# Side-chain replacements in an antibody Fv against UPF0434 protein sS8_1138

The target was UPF0434 protein sS8_1138 from Gammaproteobacteria.

Target sequence: MDRKLLEILVCPICKGELLFRREQQELICKADRLAYPIRDDIPVMLENEARRISLEEYDALSVQG

Starting Fv, numbered sequentially along each chain: VH: EVQLVQSGAEVKKPGSSVKVSCKASGGTDNRTFDSWVRQAPGQGLEWMGGIIPIIDAANYAQKFQGRVTITADESTSTAYMELSSLRSEDTAVYYCARLEIVGFNETIWGQGTLVTVSS VL: NFMLTQPHSVSESPGKTVTISCTRSSGKVPGDYLYWYQQRPGSAPTTVIYRGNERPSGVPDRFSGSIDSSSNSASLTISGLKTEDEADYYCQSLEFLKLLQVFGGGTKLTVL

Structure prediction before any mutation:
Amino acid sequence: MDRKLLEILVCPICKGELLFRREQQELICKADRLAYPIRDDIPVMLENEARRISLEEYDALSVQG
Amino acid sequence: EVQLVQSGAEVKKPGSSVKVSCKASGGTDNRTFDSWVRQAPGQGLEWMGGIIPIIDAANYAQKFQGRVTITADESTSTAYMELSSLRSEDTAVYYCARLEIVGFNETIWGQGTLVTVSS
Amino acid sequence: NFMLTQPHSVSESPGKTVTISCTRSSGKVPGDYLYWYQQRPGSAPTTVIYRGNERPSGVPDRFSGSIDSSSNSASLTISGLKTEDEADYYCQSLEFLKLLQVFGGGTKLTVL
């Protein structure tokens, strides 16, 4: 998996940077609190397919950086 | 809206090389996957390879590995495809095609460049 | 890697409906990364469907795309066929994380 390819993907809503979560296979937009899934090595960059992040999860991401 | 304009038709001899250019205008998004696709007379579309210019990442179809080089010049918004060791079966129309990575929206196609390889 | 298989040709009468299939040989067809192109003789291809079922501006709504997971295929459906729809049609899949695009072999649509 080429990390450079994942790094050029942006949030389709705000065009902000995404945080890659390898274990969860997700690309997270912290600003919009959305987690876009990676299914079978395919990033699904659609808002209606994204998981909404709870405030608790958001806070945990902010502490880690 | 993005437009792709390709360099003009070329006539080449067997054993030589050709380099086709594809200049993008009208767009502001530089997160693209720029592909080269050829079509021999009466045949289907054949993907040759592509490049993501902003990270300079290129990949090629196995059939063309070793003969094709795809590059991009971000300062001029121009992609290039060079095919070496030309043979008569390389006679085809060569298209550039641009996919914007943000949104994965419709593909924009260049007008095509006819390359004729004849002795 | 995989192949995308299309019928070589299809034909149907004006006013009728045609469906062109695009079957993936291995792995799951990724609807979000599937495209359909129309190519009229002497012209560059143009996009008629992107992301599996979306139409670019200017493409009539009688063109539609769908994904059938059970047969691992995509379909382009053209209803109310017109003689101007006579063209070659190609499906294409994007494997973004592999920097790979795969084209189907193309389908010649004849409108009799």

All structures and binding outcomes described here were computed, and none was measured.

## Heavy p.Gly103Trp + light p.Lys28Arg + light p.Leu97Asn

Together, these three replacements were predicted to be advantageous, and the variant became the incumbent. In CDR-H3, heavy Gly103 had made no lasting contact, whereas tryptophan lay against target Pro12 and Lys15. Light Lys28 had only grazed target Asp40, and arginine formed a salt bridge with it.

Light Asn97 kept the leucine's contacts with target Met1 and Asp41, traded Leu6 and Pro43 for Ile42, and added a hydrogen bond to Asp41. Extra buried surface and better polar pairing probably both helped, but the gain could not be assigned to any one replacement.

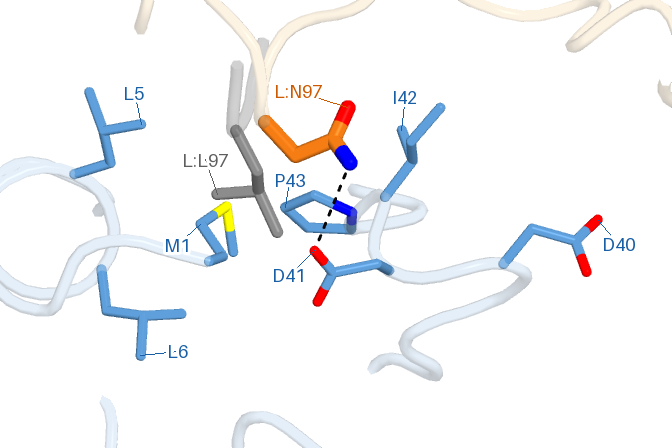
Light p.Leu97Asn, with the old side chain in gray, the new one in orange, and target residues including Met1, Asp41 and Ile42 in blue. The close-ups each come from a single predicted structure, whose polar contacts are dashed; the text follows the consensus of the predictions, so the two can differ.

## Heavy p.Ile52Tyr + heavy p.Ile55Gln + light p.Phe96Trp

Predicted affinity decreased sharply with this trio, and the Fv could not be placed reliably on the target. In the incumbent, both CDR-H2 isoleucines touched Ile8 on the target's first helix, and light Phe96 sat against target Met1, Leu5, Leu9 and Pro43. Larger rings may have crowded this nonpolar patch, or glutamine may have been too polar for it.

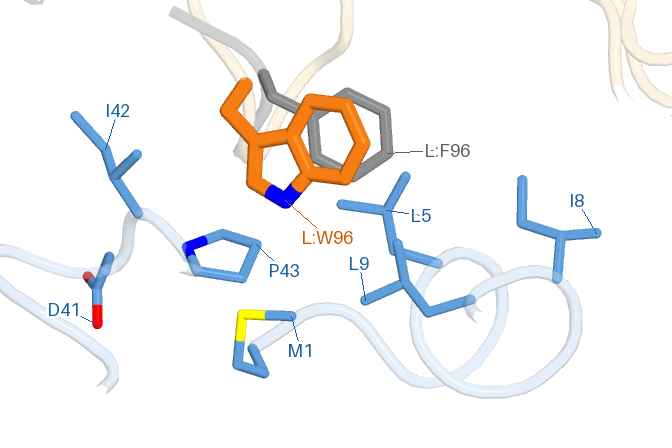
Light p.Phe96Trp with target Met1, Leu5, Leu9 and Pro43.

## Light p.Tyr33Leu

Leucine at light position 33, in CDR-L1, was inferior by the score. It still touched target Ile42 but lost the tyrosine's hydrogen bond to the backbone of target Pro43. Light Phe96 and Asn97 also lost contact with target Met1. Nonpolar contact alone apparently did not make up for a ring carrying a hydroxyl.

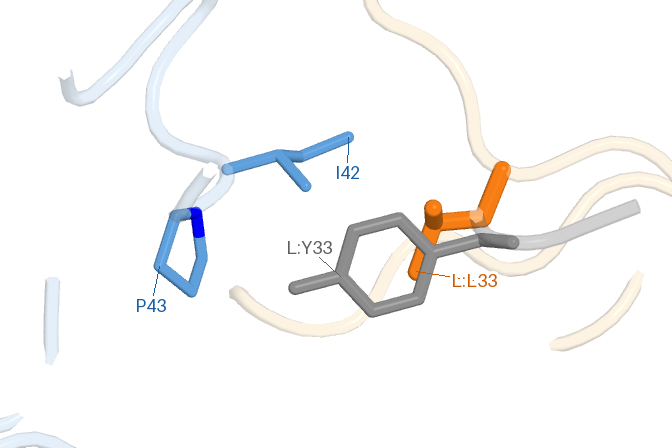
Light p.Tyr33Leu beside target Ile42 and Pro43.

## Light p.Asn97Ala

Trimming light Asn97 to alanine was predicted to be damaging. This CDR-L3 position stayed against target Met1 and Asp41, but the hydrogen bond to Asp41 and the contact with Ile42 disappeared. Contacts gained elsewhere, such as light Pro30 with target Ile42, did not compensate, which suggested that the amide was doing useful work.

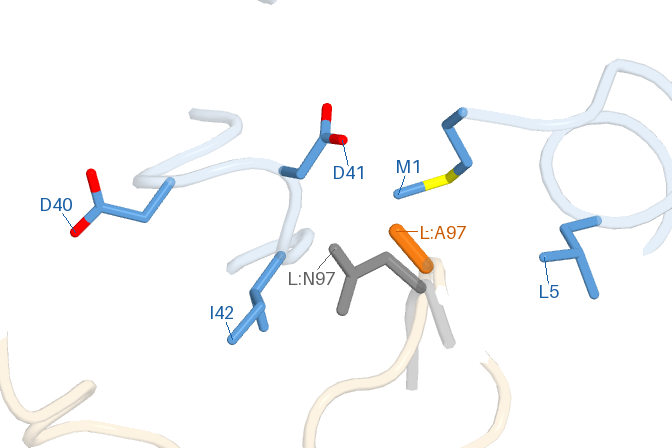
Light p.Asn97Ala near target Met1, Asp41 and Ile42.

## Heavy p.Arg31Met

With methionine in place of heavy Arg31, the variant was far inferior by the score and gave no trustworthy complex. From CDR-H1, the arginine had hydrogen-bonded to the backbone of target Ile8. Methionine offered a long side chain but neither a donor nor a charge, the likely reason for so large a loss.

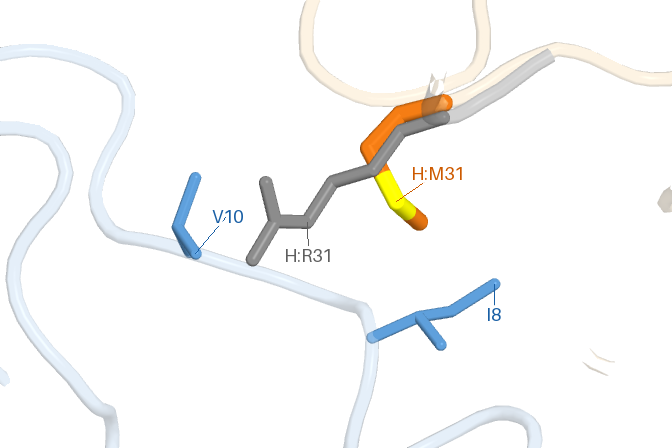
Heavy p.Arg31Met overlaid on the earlier design's pose, with target Ile8 and Val10.

## Heavy p.Arg31Lys + heavy p.Ile52Pro + heavy p.Ile101Thr

These heavy-chain replacements were predicted to be severely damaging, and the binding mode became uncertain. All three original residues had met target Ile8: heavy Arg31 through its hydrogen bond, Ile52 through packing, and Ile101 only marginally. Lysine's shorter reach or proline's constraint on the backbone could have been responsible, but their effects were not separated.

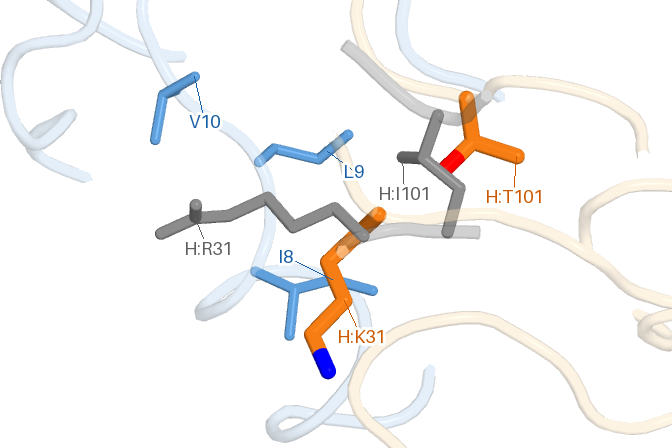
Heavy p.Arg31Lys + heavy p.Ile101Thr superimposed on the earlier design's pose, with target Ile8, Leu9 and Val10.

## Heavy p.Ile52Val

Shortening heavy Ile52 to valine decreased predicted affinity. Isoleucine had rested against target Ile8, and valine, one carbon smaller, scarcely reached it. Since both side chains were nonpolar and branched, the loss pointed to a need for reach.

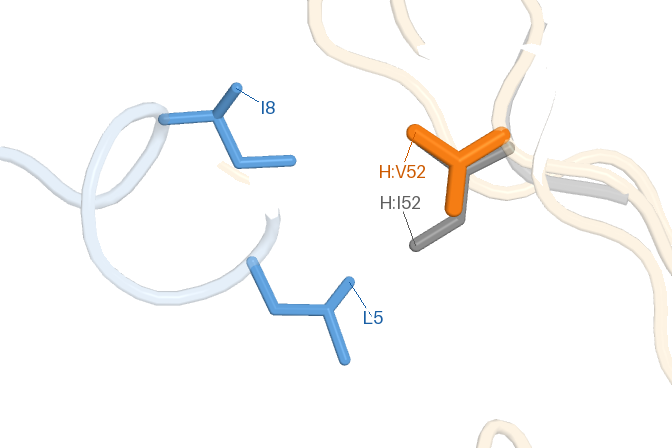
Heavy p.Ile52Val with target Leu5 and Ile8.

## Heavy p.Arg31Lys + heavy p.Phe104Leu + light p.Glu95Gln

By the score, this combination was far inferior to the incumbent, and no dependable pose emerged. It altered the hydrogen-bond donor at heavy position 31, removed the heavy Phe104 ring that had covered target Leu9, and neutralized light Glu95 at the edge of target Ile42. Given the methionine result, losing the arginine was a plausible cause, though not an isolated one.

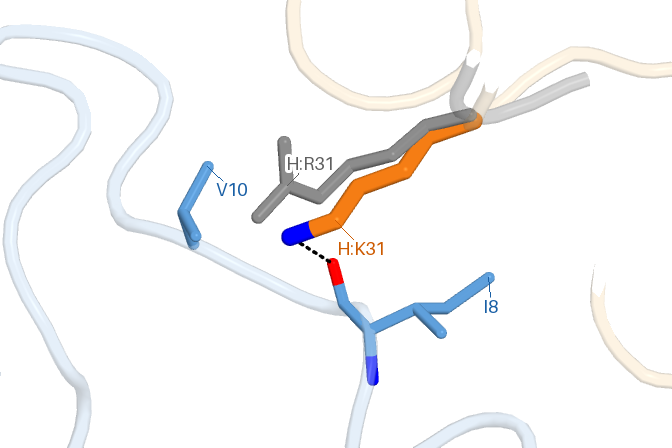
Heavy p.Arg31Lys with target Ile8 and Val10.

## Light p.Asp32Ser + light p.Arg51Gly + light p.Phe96Pro

A large decrease in predicted affinity followed these light-chain replacements, leaving the new contacts undefined. In the incumbent, light Asp32 lay against target Leu46 and light Arg51 just brushed it. Light Phe96 had the broadest contact, so exchanging its ring for proline may have cost the most.

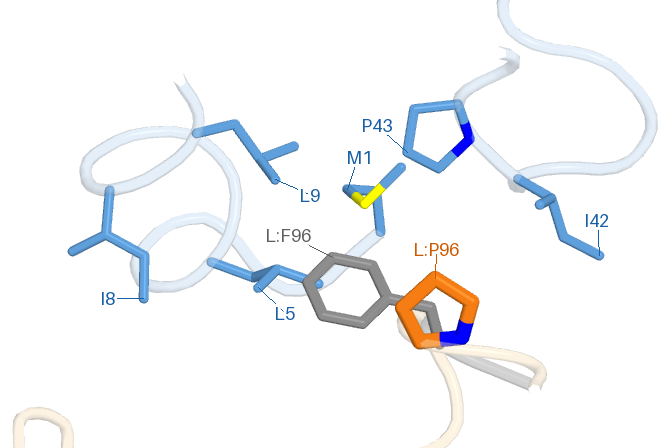
Light p.Phe96Pro with target Met1, Leu5, Leu9 and Pro43.

## Light p.Glu95Asp

Aspartate for light Glu95 was predicted to be damaging, despite keeping the charge. The glutamate's faint contact with target Ile42 vanished. Nearby, light Asn97 also left Ile42 and gained a hydrogen bond to the backbone of target Asp2, while light Pro30 picked up Ile42. The shorter side chain may have changed how CDR-L3 sat on the target.

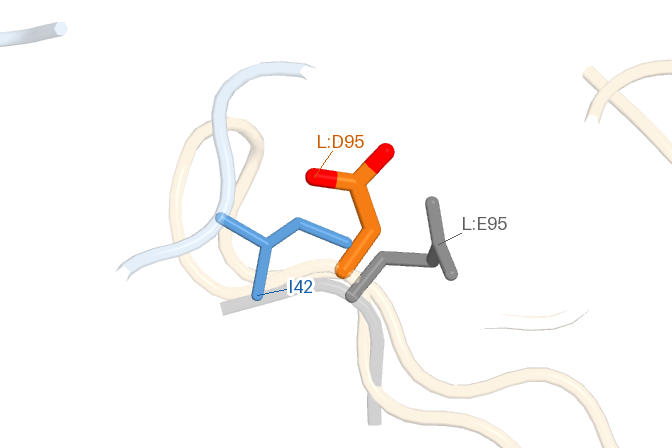
Light p.Glu95Asp with target Ile42.

## Heavy p.Ile55Glu

Glutamate at heavy position 55 was enough to decrease predicted affinity steeply, and the complex could not be modelled with confidence. The isoleucine had lain against target Lys4 and Ile8. Although the lysine offered a possible salt bridge, nonpolar cover for this face of the helix seemed to matter more.

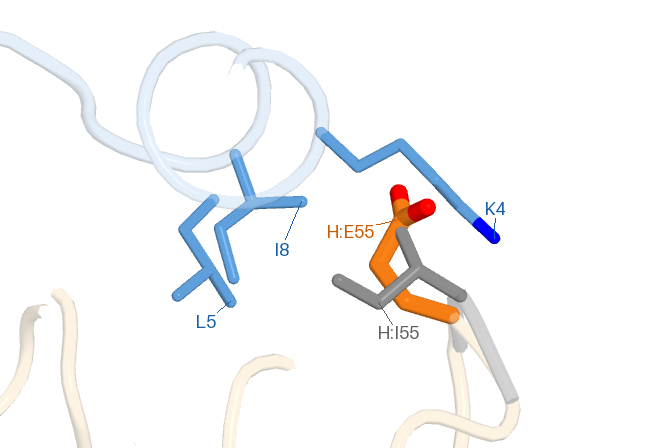
Heavy p.Ile55Glu with target Lys4, Leu5 and Ile8.

## Light p.Arg51Tyr + light p.Phe96Ser + light p.Leu99Ile

This set was predicted to be highly damaging and yielded no reliable placement. Light Phe96 and Leu99 had both contacted target Leu5, while light Arg51 had been at the fringe of target Leu46. A small polar serine probably left the phenylalanine's hydrophobic patch uncovered, but the other two replacements could not be judged separately.

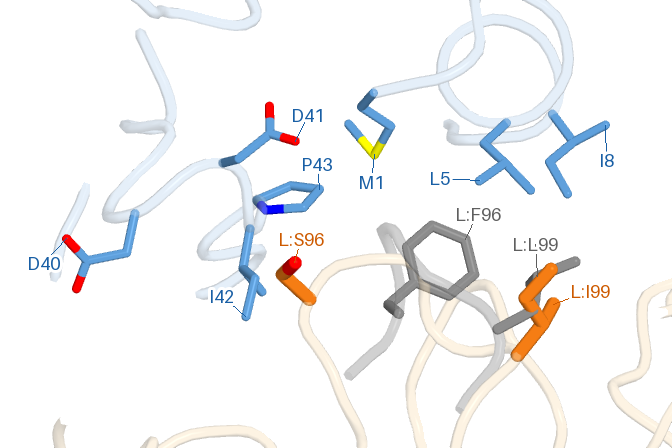
Light p.Phe96Ser + light p.Leu99Ile overlaid on the earlier design's pose, with target residues including Met1, Leu5 and Pro43.

## Light p.Arg51Phe

Predicted affinity increased when light Arg51 became phenylalanine, and this variant took over as the incumbent. Where the CDR-L2 arginine had hardly reached target Leu46, the ring packed against it, and light Asp32 gave up its own contact there. An aromatic face was presumably a better partner for leucine than a charged group. The earlier glycine and tyrosine had both come with the loss of light Phe96, which could have masked their effects.

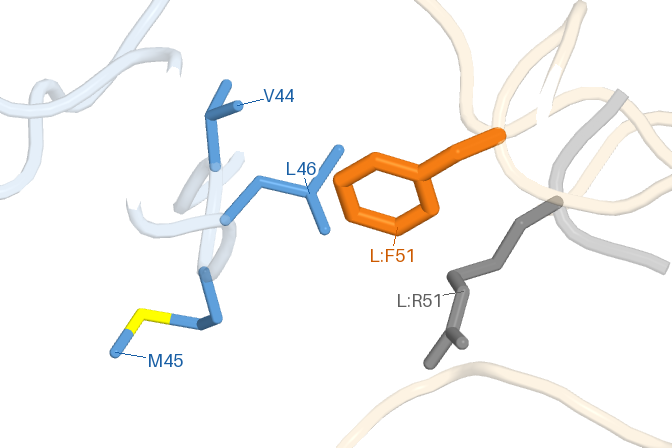
Light p.Arg51Phe beside target Val44, Met45 and Leu46.

## Light p.Gly31Arg

The variant with arginine at light position 31 was inferior by the score. Neither residue made a persistent contact with the target, so the interface offered no explanation. Glycine may have allowed a backbone shape that suited CDR-L1.

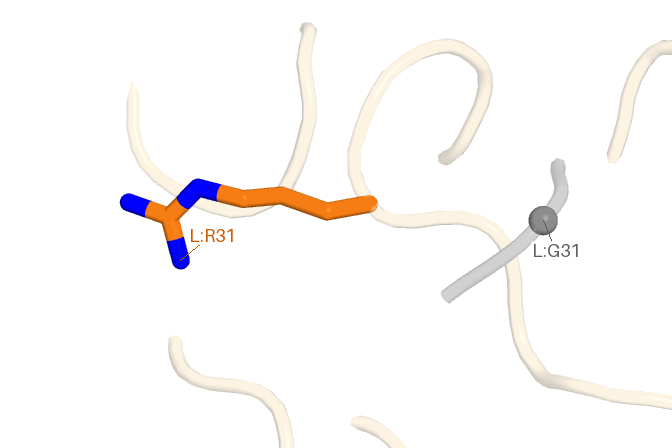
Light p.Gly31Arg, with the old binder laid onto the new pose and no target residue close enough to draw.

## Heavy p.Thr32Asn

Asparagine in place of heavy Thr32 was superior by the score and was carried forward. This CDR-H1 position had no stable target contact before or after. Elsewhere, light Glu95 settled against target Ile42 and heavy Ile101 lost contact with target Ile8. These shifts did not clearly explain the gain, though an indirect effect on neighboring heavy Arg31 was possible.

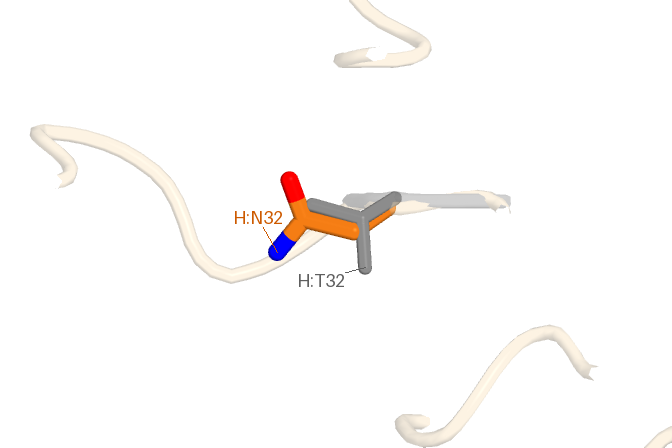
Heavy p.Thr32Asn, with no target residue near enough to be shown.

## Heavy p.Ile55Asp

Replacing heavy Ile55 with aspartate was predicted to be severely damaging, so the incumbent stood. No credible pose remained to compare with the isoleucine's packing against target Lys4 and Ile8. As with glutamate, the likely problem was a carboxylate where the helix favored a nonpolar partner.

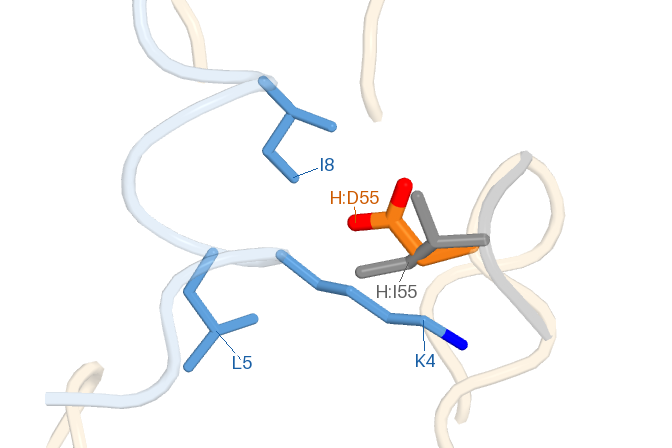
Heavy p.Ile55Asp superimposed on the earlier design's pose, with target Lys4, Leu5 and Ile8.

## The final design and what the predictions favored

The best design carried heavy p.Thr32Asn + heavy p.Gly103Trp + light p.Lys28Arg + light p.Arg51Phe + light p.Leu97Asn. It was far superior to the start by the score, and its interface was modelled with confidence.

Final Fv: VH: EVQLVQSGAEVKKPGSSVKVSCKASGGTDNRNFDSWVRQAPGQGLEWMGGIIPIIDAANYAQKFQGRVTITADESTSTAYMELSSLRSEDTAVYYCARLEIVWFNETIWGQGTLVTVSS VL: NFMLTQPHSVSESPGKTVTISCTRSSGRVPGDYLYWYQQRPGSAPTTVIYFGNERPSGVPDRFSGSIDSSSNSASLTISGLKTEDEADYYCQSLEFNKLLQVFGGGTKLTVL

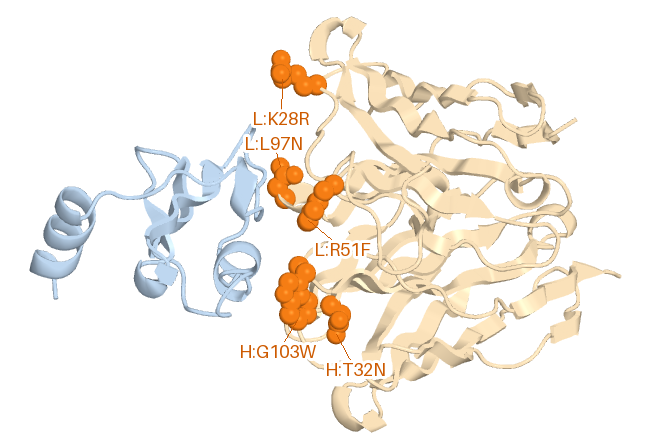
The whole final complex, with the target in pale blue, the binder in pale orange, and side chains that differ from the start as orange spheres.

The predictions favored hydrophobic cover for the target's first helix and the residues just after it. Heavy Ile52, Ile54 and Ile55 surrounded target Ile8, light Phe96 and Leu99 met Leu5, and heavy Phe104 lay against Leu9 and Met45. Further out, the favored design set aromatic rings against the target: light Phe51 on Leu46, and heavy Trp103, introduced only in combination, on Pro12 and Lys15.

Polar side chains were favored where they made specific hydrogen bonds: heavy Arg31 to the backbone of target Ile8, light Tyr33 to the backbone of target Pro43 and Met45, and light Asn97 to target Asp41. The final model also had salt bridges from heavy Asp29 to target Lys15 and from light Asp32 to target Arg39, although Asp32 lay close to the like-charged target Glu49. The earlier bridge from light Arg28 was no longer seen.

The replacements most clearly to avoid, by these predictions, were an acid at heavy position 55 and methionine for heavy Arg31. Shortening heavy Ile52, light Glu95 or light Asn97 was also disfavored, as was leucine for light Tyr33. Every variant lacking light Phe96 fared badly, though none changed it alone. Away from direct contact, the predictions preferred glycine to arginine at light position 31, and asparagine to threonine at heavy position 32.